A phenylalanine sits exposed in a loop of this target, a greasy aromatic patch that a binder can cover. Around it lie a second phenylalanine, a tyrosine and several charged or polar side chains. The target is an HD domain-containing protein from Butyricicoccus, and the binder is a 66-residue minibinder. Every structure and every binding outcome described here is computed, not measured in a laboratory.

Target sequence: MHDTAANILLAACAYNGADPKRNHHLLKVHNYCRMIAEGEQLDAHTRFVLEAAAALHDIGIHEAERVHGSTSGAYQQLEGPPIARQLLAPFALPAEDVERICWLIAHHHTYSPIDGIDHQILLEADFLVNAWEEPFSDQQIRHFYTHIAATETGKALLRAHYLPDIT

Starting binder sequence: RRDYDDPEYRAEILRVVDELISIAEASPGGSISDAEILRYLIRNHPELSGAEDFIAVQEYMQRFGF

In silico complex, binder last:
């Protein structure tokens, strides 16, 4: 048995270096993606693409800051894909998987339009983590829950973690 | 330069985002335009009215469904 997604996550952590805040964030997002993918019964290939994208979704942060002086979502989405291609190269993935992983990284701060269940889950998993880490207010979390969240599993996790008044 | 990784800056931006969410919810249609956001920042939060501050506010507004 191999665990290619875990090794991609290890490579992402090594690339980020001595940034435990960022690396812990990646671990949480990656695991929420796995939880939601299981609850939504994604096939193994879609789960792999999603898990790899989750591991790499913030990979552009340090380069965005270095080149643009800003870690805004737009700059992260610009800088992430080339770095992801570099880090994915040793894993010899099919070209279409690399392209989808890079597309997800390029849209991980893009909330309209949402393209596919993999993109939807990535956004929900990232939000589950950021709602605590930023932190977000109750009003902010309710707006995401109402207007952006769509999966049954992701919405159940949002209710369980942050919105206990919603049945 | 102020940045998303500065917790105090992030908290300031997110407080302004809460104000804007409340304004949008009170308006007809439940929406707010980028021009309205920018005008609000210039008038009510001049210390957060630079181009990068506007981008930060706009990105959070989009994440919350605006």
């Amino acid at each position: 048995m191999h665990d290619t997604a875990a090794n991609i996550l290890l490579a992402a952590c090594a690339y980020n270096g001595a940034d435990p805040k960022r690396n812990h964030h990646l671990l949480k997002v990656h695991n929420y993606c796995r939880m939601i993918a299981e609850g939504e019964q994604l096939d193994a290939h879609t789960r792999f693409v999603l898990e790899a994208a989750a591991a790499l979704h913030d990979i552009g942060i340090h380069e965005a800051e270095r080149v643009h002086g800003s870690t805004s979502g737009a700059y992260q989405q610009l800088e992430g894909p080339p770095i992801a291609r570099q880090l994915l190269a040793p894993f010899a993935l099919p070209a279409e998987d690399v392209e989808r992983i890079c597309w997800l990284i390029a849209h991980h701060h893009t909330y309209s339009p949402i393209d596919g269940i993999d993109h939807q889950i990535l956004l929900e998993a990232d939000f589950l983590v950021n709602a605590w880490e930023e932190p977000f207010s109750d009003q902010q979390i309710r707006h995401f829950y109402t207007h952006i969240a769509a999966t049954e599993t992701g919405k159940a996790l949002l209710r369980a973690h942050y919105l206990p008044d919603i049945t | 330069r102020r940045d998303y990784d500065d917790p105090e800056y992030r908290a300031e931006i997110l407080r302004v985002v809460d104000e804007l969410i409340s304004i949008a919810e009170a308006s007809p249609g439940g929406s707010i335009s980028d021009a309205e956001i920018l005008r609000y920042l210039i008038r009510n939060h001049p210390e957060l009215s630079g181009a990068e501050d506007f981008i930060a506010v706009q990105e959070y507004m989009q994440r919350f469904g605006f």

The exposed residue is target Phe136. In the starting model, binder residues Leu14, Tyr60, Arg63 and Phe64 all pack on it. Each mutant below is compared with the parent, the best design so far; a mutant replaces the parent only if it outperforms it in silico.

What happens with Leu14Tyr + Glu52Lys + Glu59Met + Arg63Lys? Leu14 packs on Phe136, and Glu52 has no steady contact. Glu59, on helix 3, packs on target Ser72 and hydrogen-bonds to the backbone of Gly73 and Ala74. Arg63 hydrogen-bonds to Tyr111 and packs on Tyr111, Phe127 and Phe136. The mutant underperforms the parent in silico by a wide margin, and the model finds no reliable placement from which to read new contacts. One likely factor is that methionine cannot replace the hydrogen bonds made by Glu59's side chain.

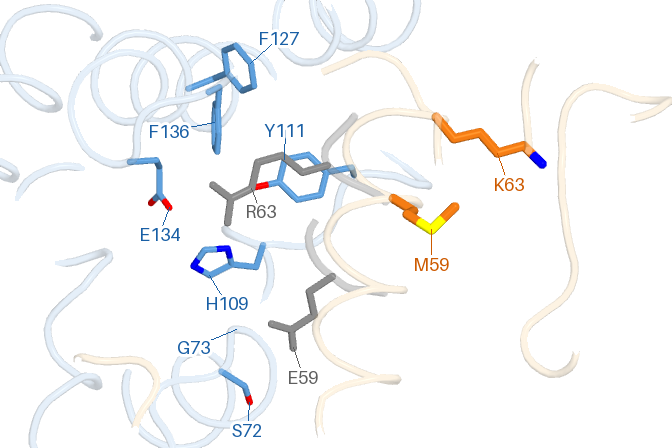
Close-up of Arg63Lys and Glu59Met laid onto the earlier pose, with old side chains gray, new ones orange and target residues, including Tyr111 and Phe136, blue. Dashes in these pictures mark polar contacts in a single prediction; the text follows the consensus of the predictions, so the two can differ.

What does Phe64Asn do on its own? Phe64, near the end of helix 3, packs on target Phe127, Phe136 and Gln140. In silico, the mutant falls far short of the parent, again without a trustworthy pose. Asparagine is smaller and polar, so it is probably a poor partner for two phenylalanines. With only one mutation, the loss belongs to this position.

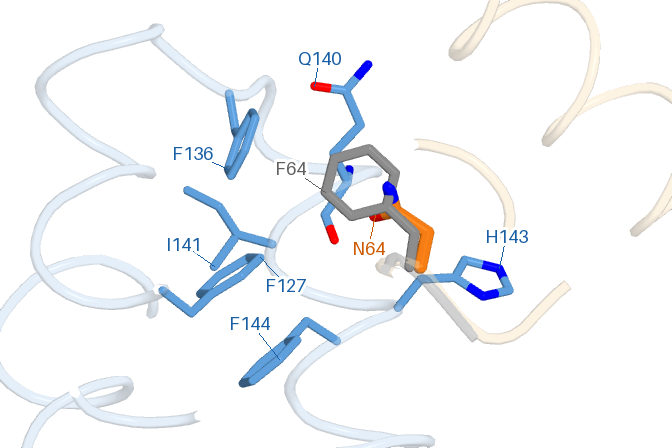
Close-up of Phe64Asn laid onto the earlier pose, near target Phe127, Phe136 and Gln140.

How does Ile21Glu + Arg63Phe + Phe64Tyr + Phe66Ser fare? Ile21, on helix 1, packs on target Gln139 and Gln140; Phe66, at the chain's end, packs on His143. Arg63 and Phe64 cover the aromatic patch. The mutant greatly underperforms the parent in silico, and its placement is too uncertain to interpret. Losing the aromatic ring of Phe66 may contribute, but the four mutations cannot be separated.

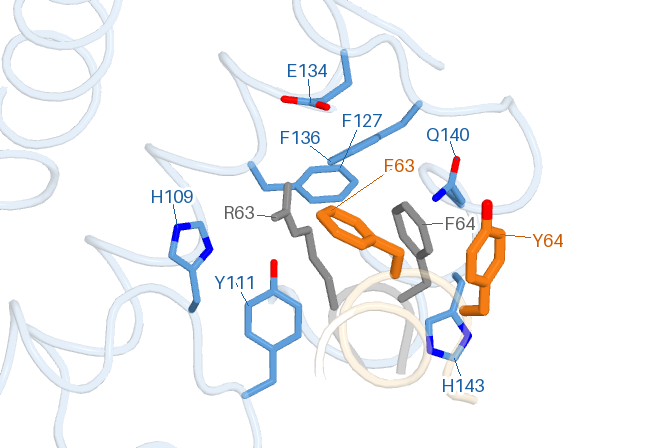
Close-up of Arg63Phe and Phe64Tyr, near target Tyr111, Phe127 and Phe136.

Can Val17Asn + Gln62Tyr + Arg63Tyr improve the interface? Val17 lightly touches target Gln140, Gln62 lightly touches Tyr111 and Ile148, and Arg63 both packs and hydrogen-bonds. This mutant, too, underperforms heavily in silico. Asn17 gains a hydrogen bond to Gln140 while Asp18 loses its own. Tyr63 still packs on Tyr111, Phe127 and Phe136, but hydrogen-bonds to Asn130 instead of Tyr111. Tyr62 keeps only a light touch on Tyr111. These contacts don't account for so large a drop.

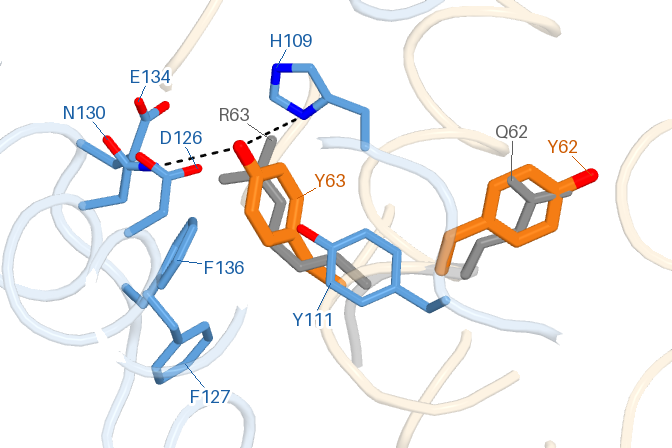
Close-up of Arg63Tyr and Gln62Tyr, near target Tyr111, Phe127 and Asn130.

What about Tyr4Phe + Asp18Asn + Tyr60Gln + Phe64Met? Tyr4 packs on target Thr71 and Ser72. Asp18 hydrogen-bonds to Ser137, Gln139 and Gln140, and Tyr60 hydrogen-bonds to Glu134 while packing on Glu134 and Phe136. Phe64 holds its place on the patch. The parent outperforms this mutant by a wide margin in silico, and no dependable pose emerges. Replacing two aromatic rings, at 60 and 64, with non-aromatic side chains may weaken the cover over Phe136.

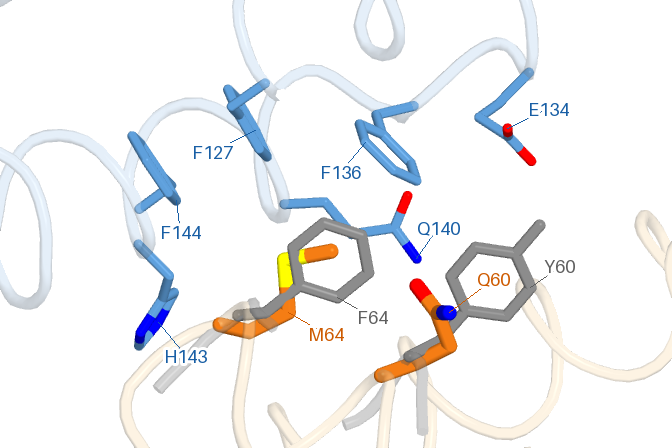
Close-up of Phe64Met and Tyr60Gln, near target Phe127, Glu134 and Phe136.

What follows from Asp3Ser + Asp5Glu + Arg63Gln? Asp3 and Asp5, in the binder's opening loop, both lie near target Glu65, which shares their negative charge; Asp5 also forms a salt bridge with Arg22. Arg63 is as before. The mutant outperforms the parent in silico and becomes the new parent. Ser3 makes no steady contact, Glu5 bridges both Lys21 and Arg22, and Gln63 keeps the packing without the hydrogen bond to Tyr111. Less negative charge near Glu65 may help, though the gain belongs to the three mutations together.

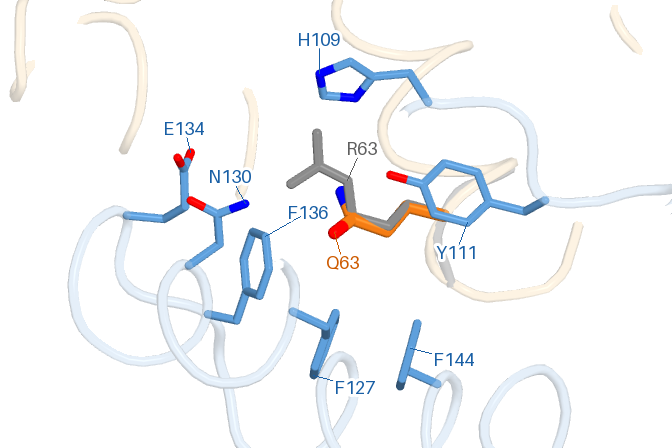
Close-up of Arg63Gln, near target Tyr111, Phe127 and Phe136.

Does Tyr4Phe + Gln63Gly + Phe64Leu + Gly65Leu build on that? Tyr4 packs on Thr71 and Ser72, Gln63 and Phe64 cover the aromatic patch, and Gly65 grazes His147 and Ile148. The mutant lags far behind the parent in silico. Leu64 retains its packing and Leu65 now packs on His143, but Ile21, Glu25 and Phe66 all lose theirs on that histidine. Phe4 and Gly63 make only slight contact. Glycine's lack of a side chain probably costs cover at position 63.

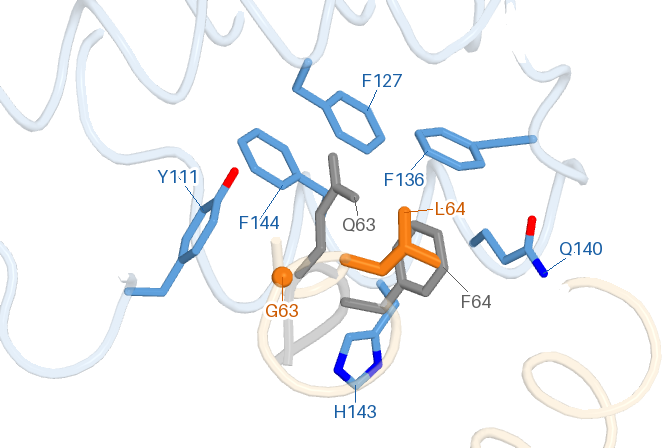
Close-up of Phe64Leu and Gln63Gly, near target Tyr111, Phe127 and Phe136.

How does Leu14Asn + Glu59Ala + Phe66Ile compare? Leu14 packs on Phe136 and its backbone hydrogen-bonds to Gln140; Glu59 grips Ser72, Gly73 and Ala74; Phe66 packs on His143. In silico, the mutant underperforms by a wide margin. Asn14's side chain finds hydrogen bonds to the backbone of Pro135 and to Gln140, but its packing on Phe136 is gone. Ala59 touches nothing steadily, and Ile66 only brushes His143. A polar side chain at 14 is likely a poor match for Phe136.

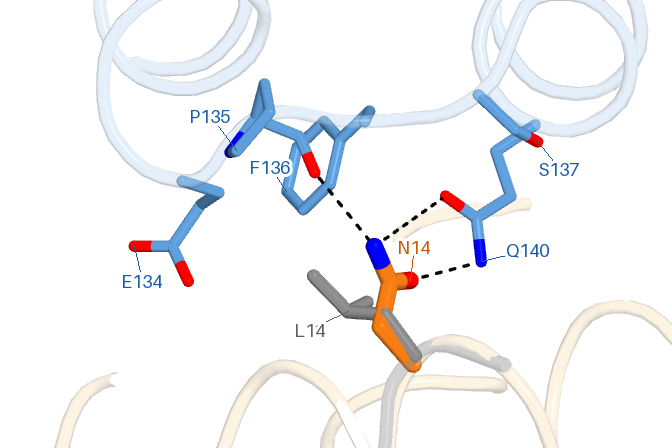
Close-up of Leu14Asn, near target Pro135, Phe136 and Gln140.

What do Arg10Glu + Asp18Asn + Tyr60Arg do? Arg10 forms a salt bridge with target Glu134 and hydrogen-bonds to its backbone, though it lies near the like-charged Lys21. Asp18 hydrogen-bonds to Ser137, Gln139 and Gln140; Tyr60 hydrogen-bonds to Glu134 and packs on Phe136. The parent remains far ahead in silico. Arg60 does form a salt bridge with Glu134 and keeps packing on Phe136, while Asn18 loses its hydrogen bond to Gln140. Glu10 now sits near Glu134, where two negative charges probably repel.

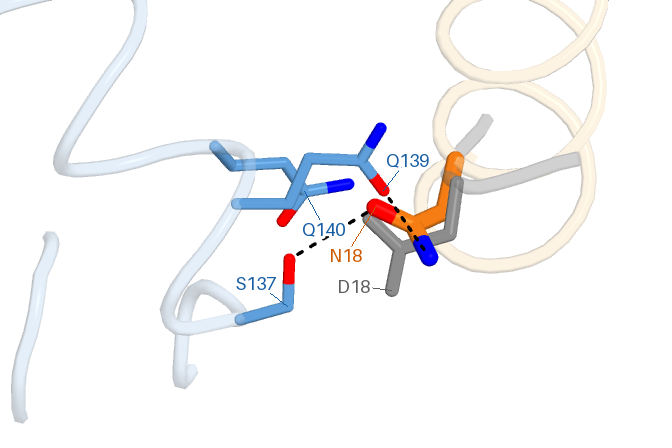
Close-up of Asp18Asn, near target Ser137, Gln139 and Gln140.

Could Arg10Asp + Glu52Tyr + Gln63Ile + Phe64Asn work instead? Arg10 pairs with Glu134, Glu52 lightly touches Ser70, and Gln63 and Phe64 pack on the aromatic patch. The mutant greatly underperforms in silico, with no pose worth reading. Phe64Asn alone already does badly in the starting design, so it probably contributes here.

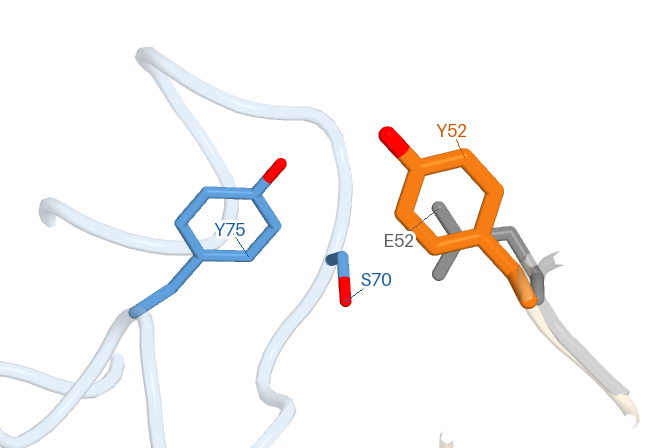
Close-up of Glu52Tyr laid onto the earlier pose, near target Ser70 and Tyr75.

And Arg10Ser + Tyr60Leu + Phe66Pro? Here Arg10 gives up its pairing with Glu134, Tyr60 its hydrogen bond to Glu134 and its packing on Phe136, and Phe66 its packing on His143. This mutant is also far behind the parent in silico, and its binding pose is unreliable. Serine carries no charge to balance Glu134, a plausible part of the loss.

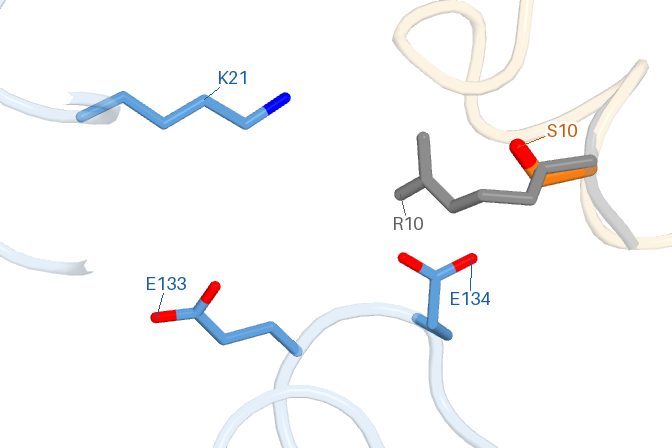
Close-up of Arg10Ser laid onto the earlier pose, near target Lys21, Glu133 and Glu134.

What is the effect of Arg1Phe + Ile21Gly + Glu59Asp + Gln62Asn? Arg1 lightly touches target His68 and Gly69; Ile21 packs on Gln139, Gln140 and His143; Glu59 anchors at Ser72, Gly73 and Ala74; Gln62 skims Tyr111 and Ile148. The mutant underperforms in silico, though less severely than many others. Phe1 loses steady contact, Gly21 barely reaches Gln139, and Asp59 keeps only faint contact with Ser72 and Gly73. Asn62 behaves like Gln62. Aspartate's shorter side chain may fall short of Glu59's hydrogen bonds.

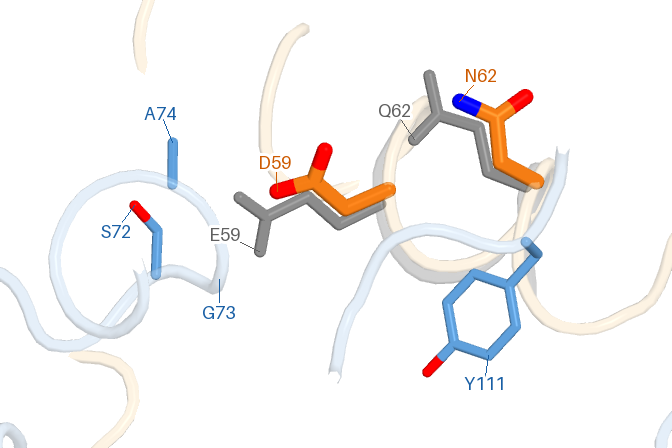
Close-up of Glu59Asp and Gln62Asn, near target Ser72, Gly73 and Tyr111.

What if Tyr4Arg is made alone? Tyr4 packs on target Thr71 and Ser72. The mutant outperforms the parent in silico and takes its place. Arg4 itself makes only faint contact, with Ser72 and Gly73, while Glu52 gains a hydrogen bond to Ser70 and Gln63 one to Tyr111. The gain belongs to this mutation, but its own contacts don't explain it.

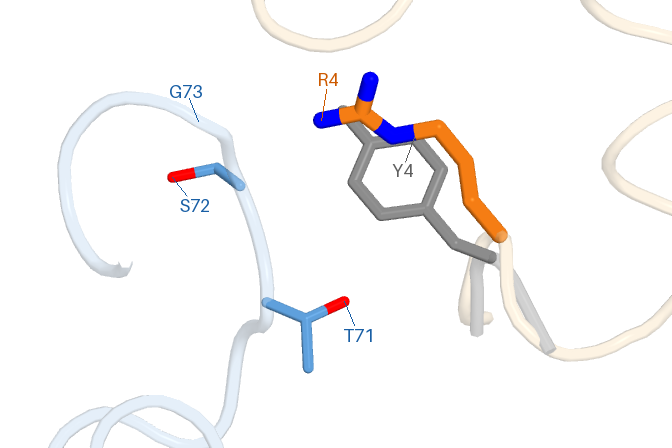
Close-up of Tyr4Arg, near target Thr71, Ser72 and Gly73.

What do Ile21Met + Ser22Asp + Gly29Asp + Ile42Ala bring? Ile21 packs on Gln139, Gln140 and His143, and Ser22 hydrogen-bonds to Gln139. Gly29, in a loop, and Ile42, on helix 2, have no steady target contact. The mutant outperforms the parent in silico, so all four mutations are carried forward. Met21 keeps the same three partners, Asp22 merely grazes Gln139, and positions 29 and 42 still touch nothing. The contacts leave the improvement unexplained.

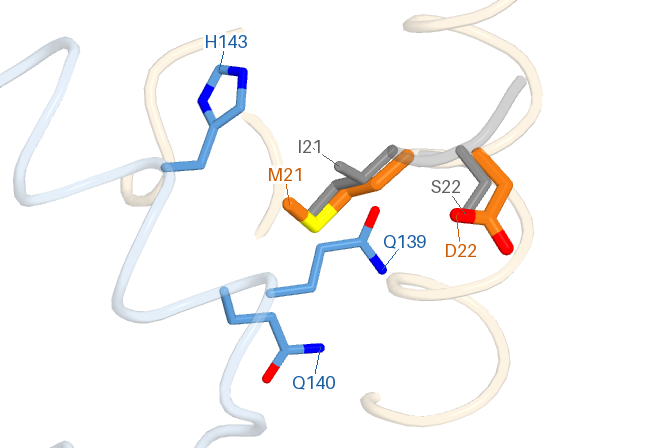
Close-up of Ile21Met and Ser22Asp, near target Gln139, Gln140 and His143.

Does Asp18Asn + Met21Phe + Gln63Arg add anything? Asp18 hydrogen-bonds to Ser137, Gln139 and Gln140, Met21 packs on Gln139, Gln140 and His143, and Gln63 packs on Tyr111, Phe127 and Phe136. In silico, the mutant underperforms the parent. Asn18 loses its hydrogen bond to Gln139, and Phe21 keeps Met21's partners. Arg63 even adds a hydrogen bond to Tyr111 and a salt bridge with Glu134, so the contacts don't clearly explain the result.

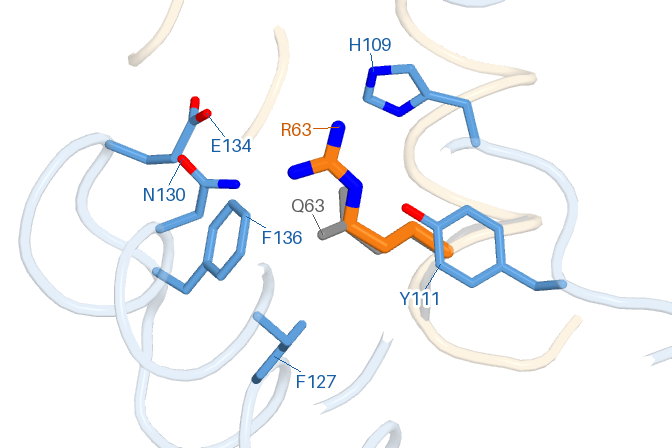
Close-up of Gln63Arg, near target Tyr111, Glu134 and Phe136.

Does the length of the acid matter in Glu5Asp? Glu5 forms salt bridges with target Lys21 and Arg22. In silico, the mutant performs on a par with the parent, which stays in place. Asp5 keeps the bridge to Lys21 but not the one to Arg22. Both side chains are negatively charged, which probably matters more here than their length.

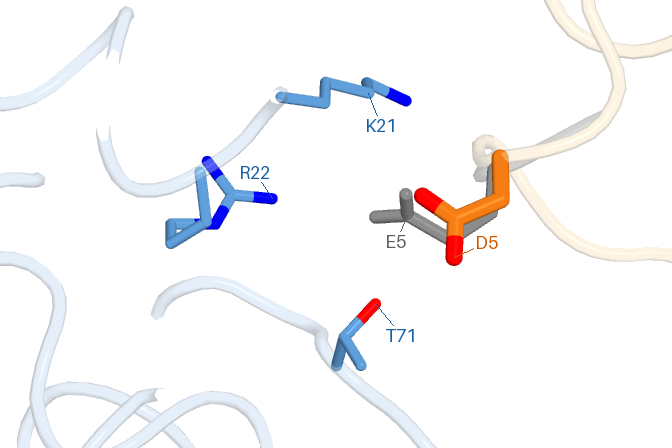
Close-up of Glu5Asp, near target Lys21 and Arg22.

What becomes of Arg10Phe + Glu52Ile + Phe64Tyr? Arg10 pairs with Glu134, Glu52 hydrogen-bonds to Ser70, and Phe64 packs on Phe127, Phe136 and Gln140. The mutant underperforms by a wide margin in silico, and the model offers no dependable pose. Phenylalanine at 10 has no charge with which to answer Glu134, a likely contributor.

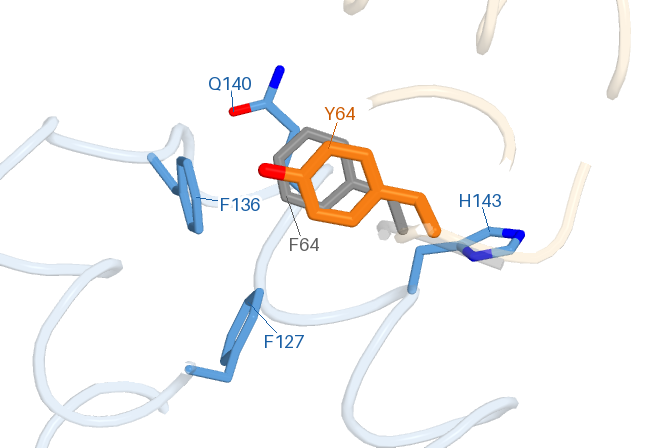
Close-up of Phe64Tyr, near target Phe127, Phe136 and Gln140.

How do Glu5Lys + Glu25Gln + Glu59Gln + Phe64Tyr perform? Glu5 bridges Lys21 and Arg22, Glu25 hydrogen-bonds to His143, Glu59 grips Ser72, Gly73 and Ala74, and Phe64 covers the patch. The parent outperforms the mutant by far in silico. Tyr64 keeps all of Phe64's contacts, but Gln59 barely touches Gly73 and Ala74, and Gln25 hydrogen-bonds to Gln139 instead. Lys5 packs on target Glu65; its positive charge is probably unwelcome near Lys21 and Arg22.

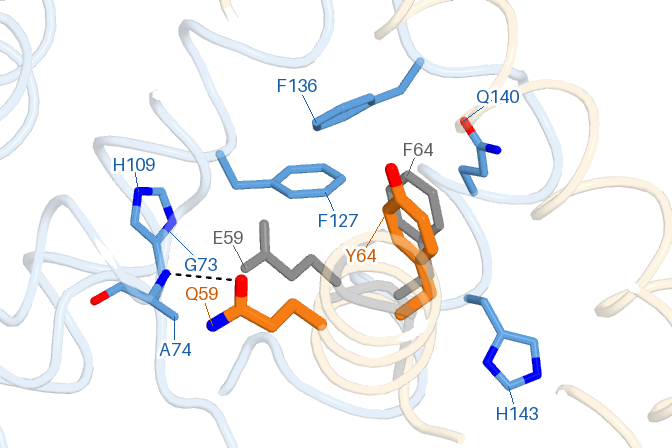
Close-up of Phe64Tyr and Glu59Gln, near target Gly73, Phe127 and Phe136.

What results from Met21Ala + Glu52Ala + Gln62Met + Phe64Met? Met21 packs on Gln139, Gln140 and His143, Glu52 hydrogen-bonds to Ser70, Gln62 lightly touches Tyr111, and Phe64 packs on both phenylalanines and Gln140. The mutant underperforms in silico. Ala21 barely reaches Gln139, Ala52 loses its contact, Met62 changes little, and Met64 no longer packs on Phe127. Alanine's small size probably leaves position 21 underfilled.

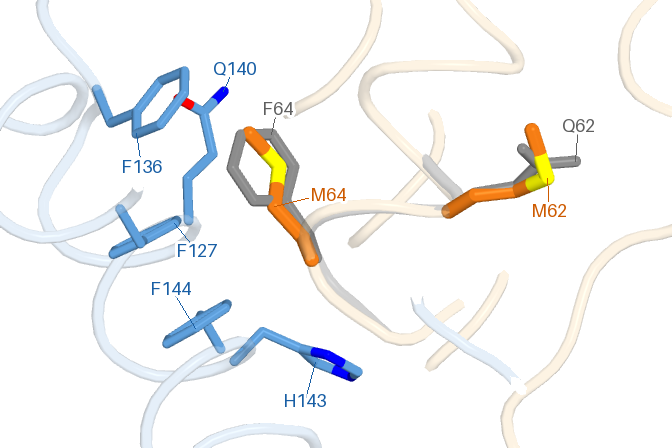
Close-up of Phe64Met and Gln62Met, near target Phe127, Phe136 and Gln140.

The best design is therefore the parent that carries Asp3Ser, Tyr4Arg, Asp5Glu, Ile21Met, Ser22Asp, Gly29Asp, Ile42Ala and Arg63Gln. In silico, it outperforms the starting design by a wide margin.

Final binder sequence: RRSREDPEYRAEILRVVDELMDIAEASPDGSISDAEILRYLARNHPELSGAEDFIAVQEYMQQFGF

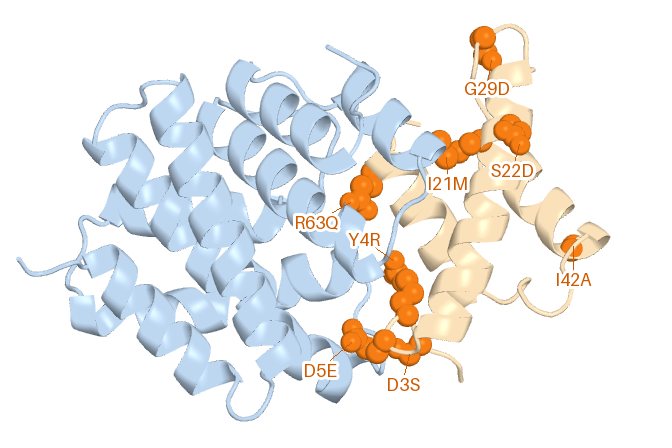
The whole final complex, with the target pale blue, the binder pale orange, and the side chains that differ from the start shown as orange spheres.

What, then, does this target want from a binder? The predictions favor an aromatic, nonpolar cover over Phe127 and Phe136. Phe64 is central: asparagine fails there alone, while tyrosine, leucine and methionine appear only in losing combinations. Leu14 and Tyr60 support it, and no replacement tried at either succeeds, though none is tested alone. At position 63, glutamine does well; arginine is workable, while glycine looks risky.

Around that core, charge should complement the target. The predictions favor a positive Arg10 facing Glu134 and a negative residue at position 5 facing Lys21 and Arg22, where glutamate and aspartate perform alike. Glu59 suits the Ser72 to Ala74 stretch, and Asp18 suits Ser137, Gln139 and Gln140; their replacements lose in every combination tried. Near Gln139 and His143, a mid-sized nonpolar side chain at 21 and Phe66 look sensible. Arg4 helps on its own, for reasons the contacts don't show.

The predictions advise against polar substitutes at the aromatic core, acids at position 10, lysine at position 5, and side chains at 21 or 59 too short to reach their partners. Except for Phe64Asn, these warnings come from combined mutations, so they are guidance rather than proof.